The target is an EfeO-type cupredoxin-like domain-containing protein from Candidatus Nomurabacteria.

Target sequence, possibly one domain of the protein: MSAGTENTSGSPTVADAPSTIKEFTITSKNFSFTPALITVKKGERVKITFENSAGFHDFKIDEYGLATKKTQSPTTEVLEFTADKVGSFEYYCSVGSHRATGMKGTLKVTE

Starting antibody Fv, with the heavy (HC) and light (LC) chains each numbered sequentially: VH: EVQLVQSGAEVKKPGASVKVSCKASGYTFTNSLIHWVRQAPGQGLEWMGRIIMKDGDTNYAQKFQGRVTMTRDTSISTAYMELSRLRSDDTAVYYCAREDADYWGQGTLVTVSS VL: QSVLTQPPSVSEAPRQRVTISCSGSSSLDEDNLVHWYQQLPGKAPKLLIYYNRDRGAGVSDRFSGSKSGTSASLAISGLQSEDEADYYCAAEDISGKTFVFGGGTKLTVL

The predicted pose of the binder on its target:
């Protein structure tokens, strides 16, 4: 390994490499989220695109301090964060009684 | 097919209590809530409260605080509304309604008379 | 008791358009969601509009809802005799803890 074991043989691949970015689209309709489970590893950069395709909803993950605006469909909002806490965390709609009636999913962050 | 089937009509004296049942079918009962709404003869709709099926959490309209109790039995997919210390102006049709009131029971007439 | 005000009655000719208003100074703001219900004589109410403007399942696009400021409206176009009914607005607070009906509007199609 030369002095460049850090990949200094590089190319411009660093500019747009999505290898550490996990992207998900989470869609709300029929008082539910699809998908209802997303899984990432600790330390990964996460990009969630929230698509409200029907109804009046938001998207929140309390443990990561993430929240979209509450909006009437159709809307799209992007959240980005680093998955720095290991565990299972609920994402949910905070409108009305939606969380209590099942409008939720799980962000699973593994080691 | 979603259905909400309520218990039959009741006649009560002032001071008594009434308990109306609402049996649900055709959907996942525990991922829902039930509103209770009444309608006196010739009058409009009046919201009484709602109950979350999963944990039994309730919110009552202020007018009925202290007189209404809403419960459920998830093993038989049934919600209940009990109204105590009845008076003649409690005479009404009592409805259960799911969620955003997208499905309604057939109504239960409760008559309070001396 | 009533925090939502609706006209007691409205009437309009067949094939025309009618608007039913719903207003409330404390019950209709940005923290409230409006629903509309149709009640035919002797029947339980039926959901028409939820969350200000979304139509319930199987509801004709002749029915539309809107909300602005402390006021909401239900519009019915192409009036038909079967549209004769009582119409109720309702407001749900955004936390889902309170729900209130307007006084209702009787629609007559002349």

All structures and binding outcomes described here come from computational prediction, not from measurement.

Step 1 makes the mutation HC Ala101→His in CDR-H3, and predicted binding is essentially unchanged. Neither the alanine nor the histidine holds a steady contact with the target, so the larger side chain appears to have nothing to work with in this setting. The starting design remains the best design so far.

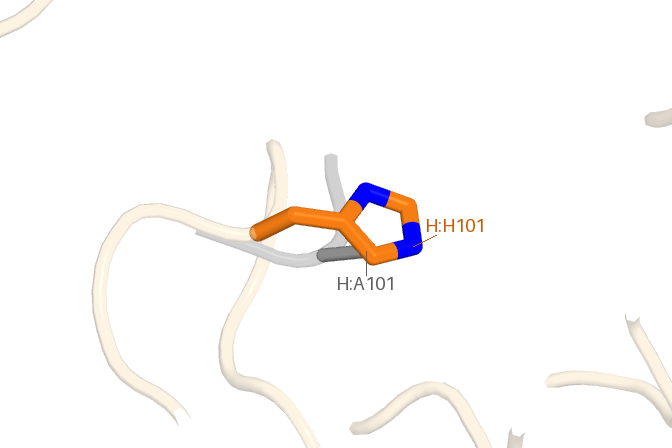
HC Ala101→His, with the old side chain in gray and the new in orange; target residues, blue in these close-ups, are too distant to be drawn here. The close-ups each come from a single predicted structure, whose polar contacts are dashed; the text goes by what most predictions agree on, which may be fewer bonds.

In step 2, HC Ser32→Gly in CDR-H1 is predicted to bind more weakly. The serine only grazes target Thr101, yet with glycine the antibody has no reliable placement on the target. So light a contact hardly explains the result. Glycine may instead make the loop too flexible to hold its shape. The serine stays.

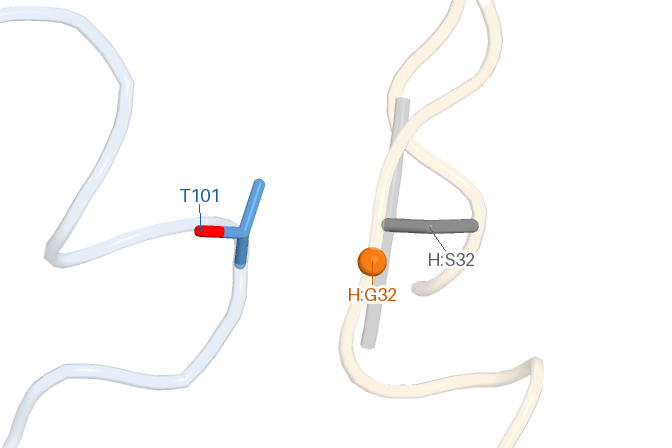
HC Ser32→Gly beside target Thr101.

Step 3 reverses a charge in CDR-H2 with HC Lys54→Glu, and the score is about level. The lysine sits close to target Lys104, a pairing of like charges. Glutamate removes that pairing but forms no salt bridge, and merely brushes target Ala100. The repulsion probably costs little, and the mutation is not kept.

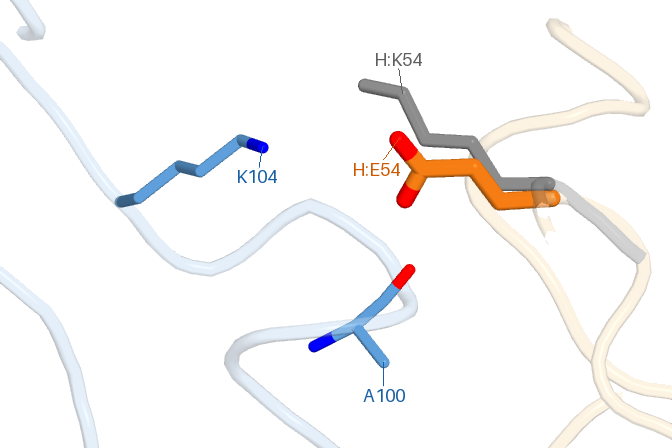
HC Lys54→Glu with target Ala100 and Lys104.

Step 4 combines HC Leu33→Ala in CDR-H1 with LC Leu33→Arg in CDR-L1. The variant is predicted to bind far more weakly. The HC leucine lies against target Thr101 and the LC leucine against target Phe56, and once both are replaced the complex has no dependable arrangement. One mutation trims a nonpolar contact and the other puts a charge where one was, but this step cannot separate their effects. Both are dropped.

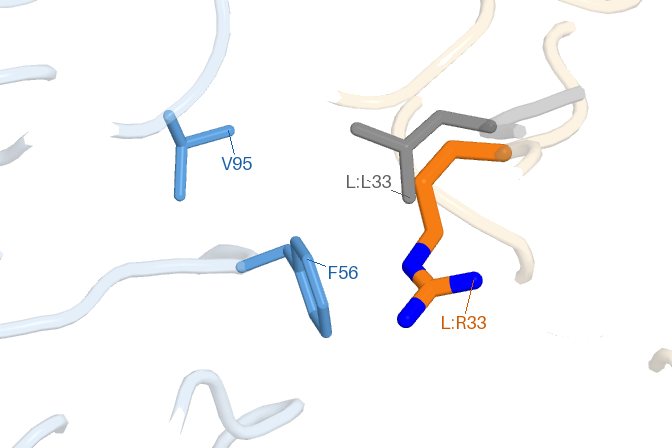
LC Leu33→Arg with target Phe56 and Val95.

Step 5 pairs LC Leu33→Lys with LC Asp54→Gly in CDR-L2, and is far inferior by the score. The leucine's contact with target Phe56 is again given up, along with the aspartate's hydrogen bond to the backbone of target Gly55. No convincing binding mode remains. A charge beside the phenyl ring, a missing hydrogen bond or a looser loop could each contribute, and neither mutation is kept.

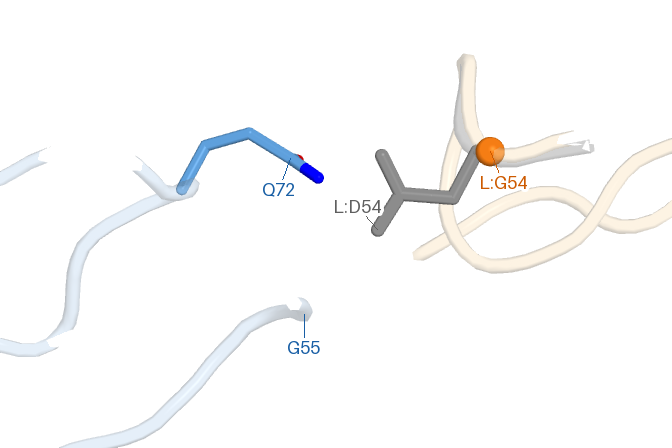
LC Asp54→Gly, laid onto the earlier design's pose, with target Gly55 and Gln72.

With HC Asn31→Ile in CDR-H1 and LC Tyr51→Gly in CDR-L2, step 6 is predicted to bind much more weakly. The asparagine hardly reaches target Thr101. The tyrosine, by contrast, packs against target Phe31, Gly55, Phe56 and His98, hydrogen-bonds to His98, and makes a backbone hydrogen bond to Gln72. The variant cannot be placed with confidence and is discarded. Removing a ring so well suited to this aromatic patch is the likelier cause, though it is not tested alone.

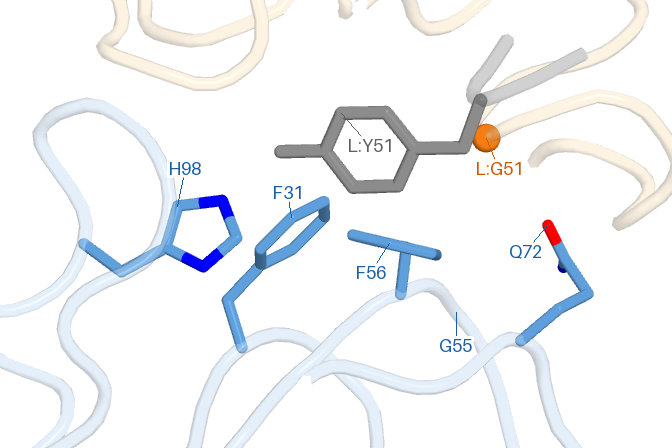
LC Tyr51→Gly with target Phe31, Gly55, Phe56, Gln72 and His98.

Step 7 changes neighbors in CDR-L2, LC Arg53→Ser and LC Asp54→Pro, and the result is inferior by the score. The arginine rests on target Gln72 and hydrogen-bonds to the backbone of Ser73, whereas the short serine makes no lasting contact. Proline trades the aspartate's hydrogen bond to target Gly55 for packing against Phe56.

The antibody also shifts. HC Glu99 gains hydrogen bonds to target Ser97 and Thr101 and packs against the latter, while HC Lys54 moves away from target Lys104. However, LC Leu33 leaves target Phe56 and LC Tyr50 leaves target Phe31. The gains apparently do not repay the lost CDR-L2 hydrogen bonds and aromatic packing, and the pair is set aside.

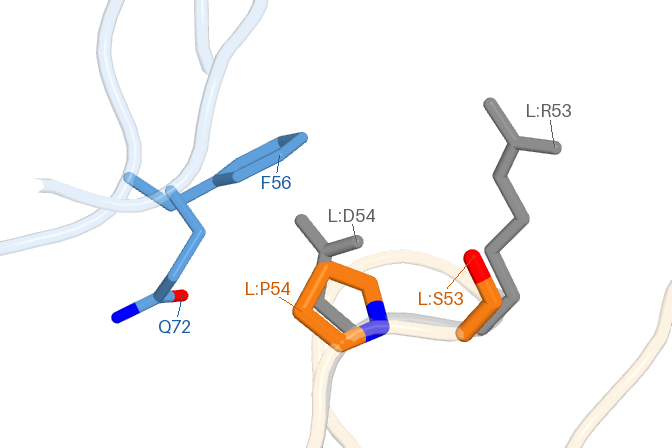
LC Arg53→Ser and LC Asp54→Pro with target Phe56 and Gln72, the old binder laid onto the new pose.

Step 8 makes LC Leu33→Arg alone, and the antibody is predicted to bind far more weakly. The leucine's packing against target Phe56 gives way to a complex with no settled geometry. This mutation is therefore enough to account for step 4. Together with the lysine of step 5, it suggests that a long, charged side chain fits poorly against this nonpolar spot. The leucine stays.

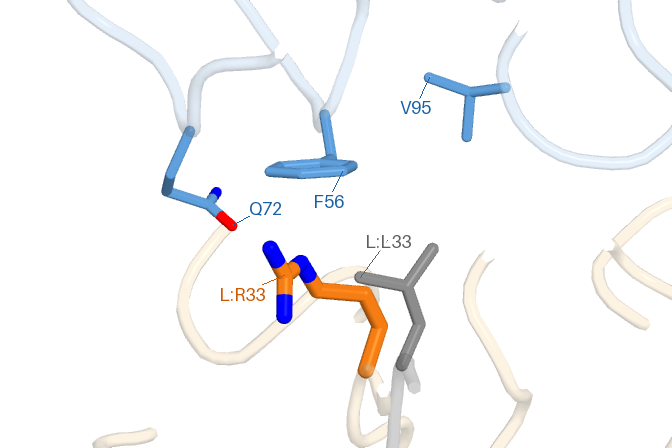
LC Leu33→Arg with target Phe56, Gln72 and Val95.

In step 9, HC Asn31→Val and LC Ile94→Leu in CDR-L3 leave predicted binding about where it was. Valine skims target Thr101 just as the asparagine does. Leucine keeps the isoleucine's packing on target Phe56 and its backbone-to-backbone hydrogen bond with Gly96, but loses the contact with Lys70. The tolerance of a branched nonpolar residue at HC position 31 points further to LC Tyr51 as the cause in step 6. The starting design is still the best design so far.

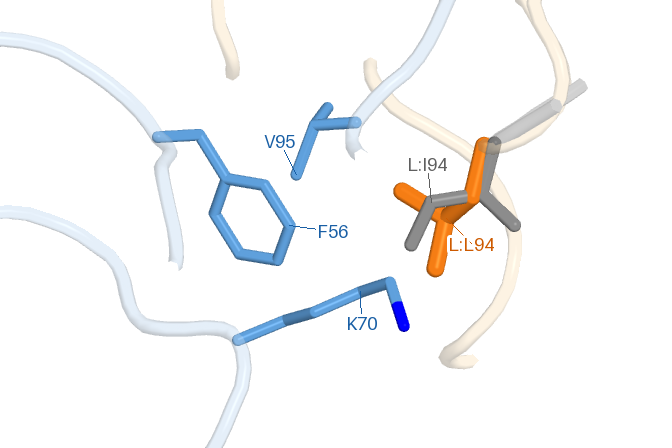
LC Ile94→Leu with target Phe56, Lys70 and Val95.

Step 10 introduces HC Asp100→Pro in CDR-H3, which is predicted to bind more tightly. The aspartate makes only glancing contact with target Phe31, while the proline packs against it. A nonpolar ring is a more natural partner for a phenyl group than a carboxylate is, and proline may also steady the loop. This becomes the best design so far.

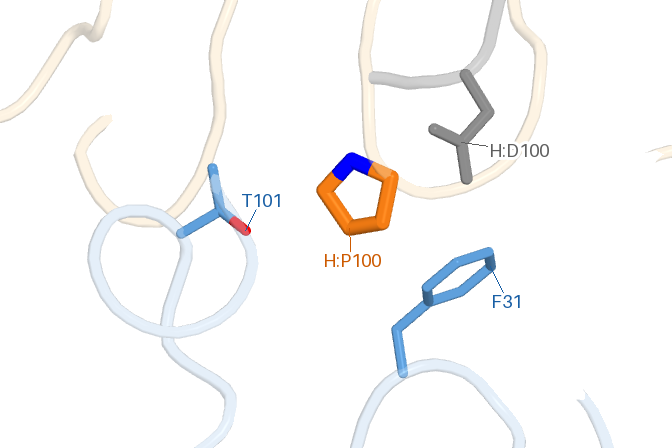
HC Asp100→Pro with target Phe31 and Thr101, the old binder laid onto the new pose.

Step 11 adds HC Leu33→Asn and LC Leu33→Trp, and falls far below the best design so far by the score. The leucines' contacts with target Thr101 and Phe56 give way to an uncertain placement. Tryptophan is uncharged but bulky, so the site by Phe56 may limit size as well as charge, although the HC mutation could share the blame. Both leucines are retained.

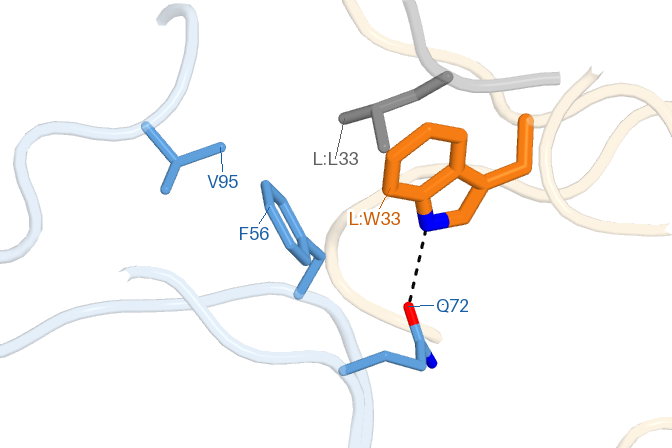
LC Leu33→Trp with target Phe56, Gln72 and Val95.

Step 12 joins HC Ala101→His to the framework mutation LC Tyr50→Asn, and the pair is superior by the score. Target Phe31 changes partners: the histidine packs against it where the alanine barely reached, while the asparagine keeps only a trace of the tyrosine's contact. Nearby, HC Pro100 gains packing on target Thr101, LC Tyr51 exchanges target Gly55 for Val95, and LC Asp54 settles against Gly55. LC Asn52 loses a hydrogen bond to target Gln72, and HC Lys54 draws away from target Lys104.

The same histidine makes no steady contact in step 1, so its role seems to depend on its surroundings. HC Pro100 may position it, or the smaller LC residue may make room. Both mutations enter the best design so far.

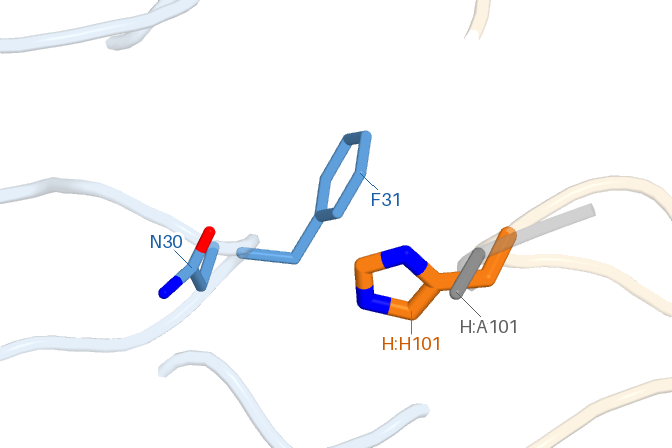
HC Ala101→His with target Asn30 and Phe31.

Step 13 brings in HC Glu99→Gln in CDR-H3 and LC Asn32→Phe in CDR-L1, and the design is predicted to bind more tightly. The glutamate lightly touches target Ser97 and Thr101, and the glutamine only Thr101. Neither residue at LC position 32 has a steady target contact. HC His101 does gain packing against target Asn30, so the benefit may be indirect, but the contacts do not show which mutation is responsible. Both are carried forward.

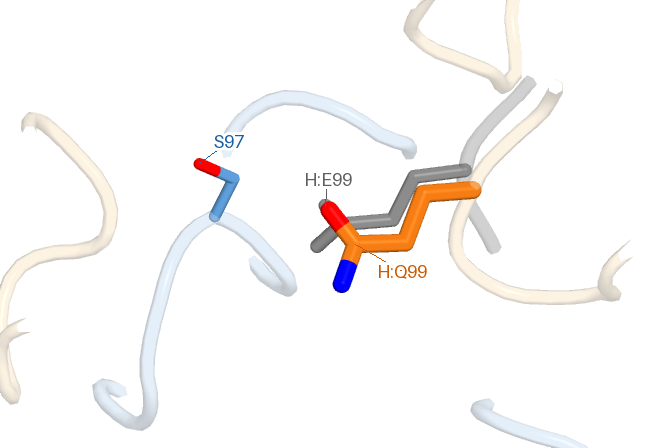
HC Glu99→Gln beside target Ser97.

Step 14 makes LC Asn52→Lys in CDR-L2 and LC Ile94→Val, giving a variant far inferior by the score. The asparagine's faint contact with target Gln72 disappears. Valine preserves the backbone hydrogen bond with target Gly96 but no longer packs against Lys70. That contact is also lost in step 9 with no clear penalty, so these small changes do not explain so large a drop. Neither mutation is adopted.

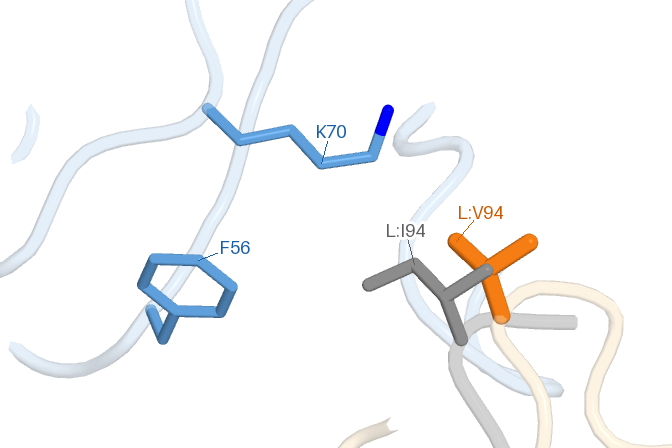
LC Ile94→Val with target Phe56 and Lys70.

In step 15, HC Leu33→Ser with LC Ser95→Tyr in CDR-L3 is predicted to bind about as tightly as the best design so far. Serine only brushes target Thr101, where the leucine packs. The tyrosine grazes target Gly96, while the serine it replaces grazes both Gly96 and Ser97. Elsewhere, hydrogen bonds form from HC His101 to target Asn30 and from LC Asp54 to the backbone of target Gly55, and LC Gly96 loses its backbone hydrogen bond to target Ser97.

Gains and losses may cancel, and the pair is not kept. HC Leu33 appears replaceable here, which makes LC Trp33 the likelier cause in step 11.

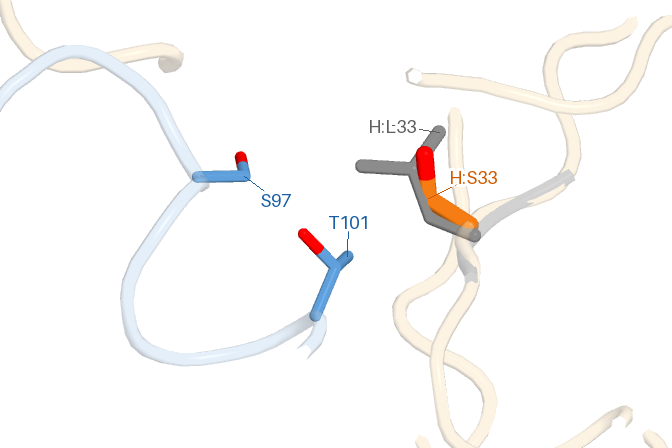
HC Leu33→Ser with target Ser97 and Thr101.

Step 16 makes LC Arg53→Gln, with no real change in the score. Glutamine keeps both the packing and the hydrogen bond that arginine now makes with target Gln72, and loses the hydrogen bond to the backbone of Ser73. Set beside the serine of step 7, this suggests that reaching Gln72 matters more than carrying a positive charge. The arginine stays.

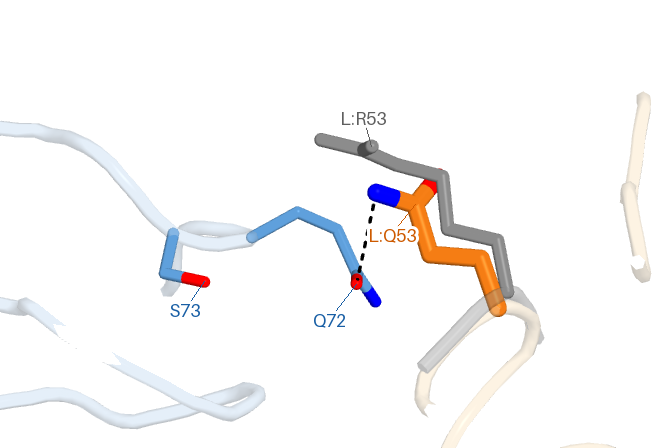
LC Arg53→Gln with target Gln72 and Ser73.

The best design overall is that of step 13, carrying HC Glu99→Gln, HC Asp100→Pro, HC Ala101→His, LC Asn32→Phe and LC Tyr50→Asn. It is far superior to the starting design by the score, and its interface is modelled with confidence.

Final sequence: VH: EVQLVQSGAEVKKPGASVKVSCKASGYTFTNSLIHWVRQAPGQGLEWMGRIIMKDGDTNYAQKFQGRVTMTRDTSISTAYMELSRLRSDDTAVYYCARQPHDYWGQGTLVTVSS VL: QSVLTQPPSVSEAPRQRVTISCSGSSSLDEDFLVHWYQQLPGKAPKLLINYNRDRGAGVSDRFSGSKSGTSASLAISGLQSEDEADYYCAAEDISGKTFVFGGGTKLTVL

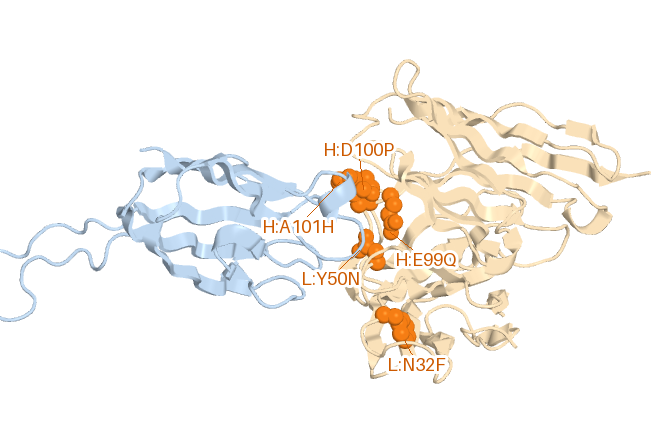
The final complex, with the target in pale blue, the antibody in pale orange and the side chains that differ from the start as orange spheres.

Against this target, the predictions favor close packing around the aromatic residues Phe31 and Phe56. LC Tyr51 sits at the center, contacting both along with target Val95 and His98, and hydrogen-bonding to His98 and Gln72. Phe56 suits a medium-sized nonpolar partner, LC Leu33. Phe31 suits the compact rings of HC Pro100 and HC His101, which also reach target Thr101 and Asn30, respectively.

Around this core, the predictions favor a long polar side chain, arginine or glutamine, at LC position 53 against target Gln72, with LC Asp54 lying on target Gly55 and hydrogen-bonding to the neighboring backbone. CDR-L3 adds backbone hydrogen bonds, from LC Ile94 to target Gly96 and from LC Gly96 to target Ser97, and isoleucine or leucine serves at LC position 94. HC Leu33 and HC Ile52 cover target Thr101 and Ala100, though the leucine seems dispensable. HC Lys54 is again near target Lys104 in the final model, and reversing its charge earlier brings no predicted gain.

The clearest things to avoid are a positive charge at LC position 33 and glycine at HC position 32. On the evidence of paired mutations, the predictions also disfavor tryptophan at LC position 33, removing the LC Tyr51 ring, stripping the polar contacts from LC positions 53 and 54 together, and combining LC Lys52 with LC Val94.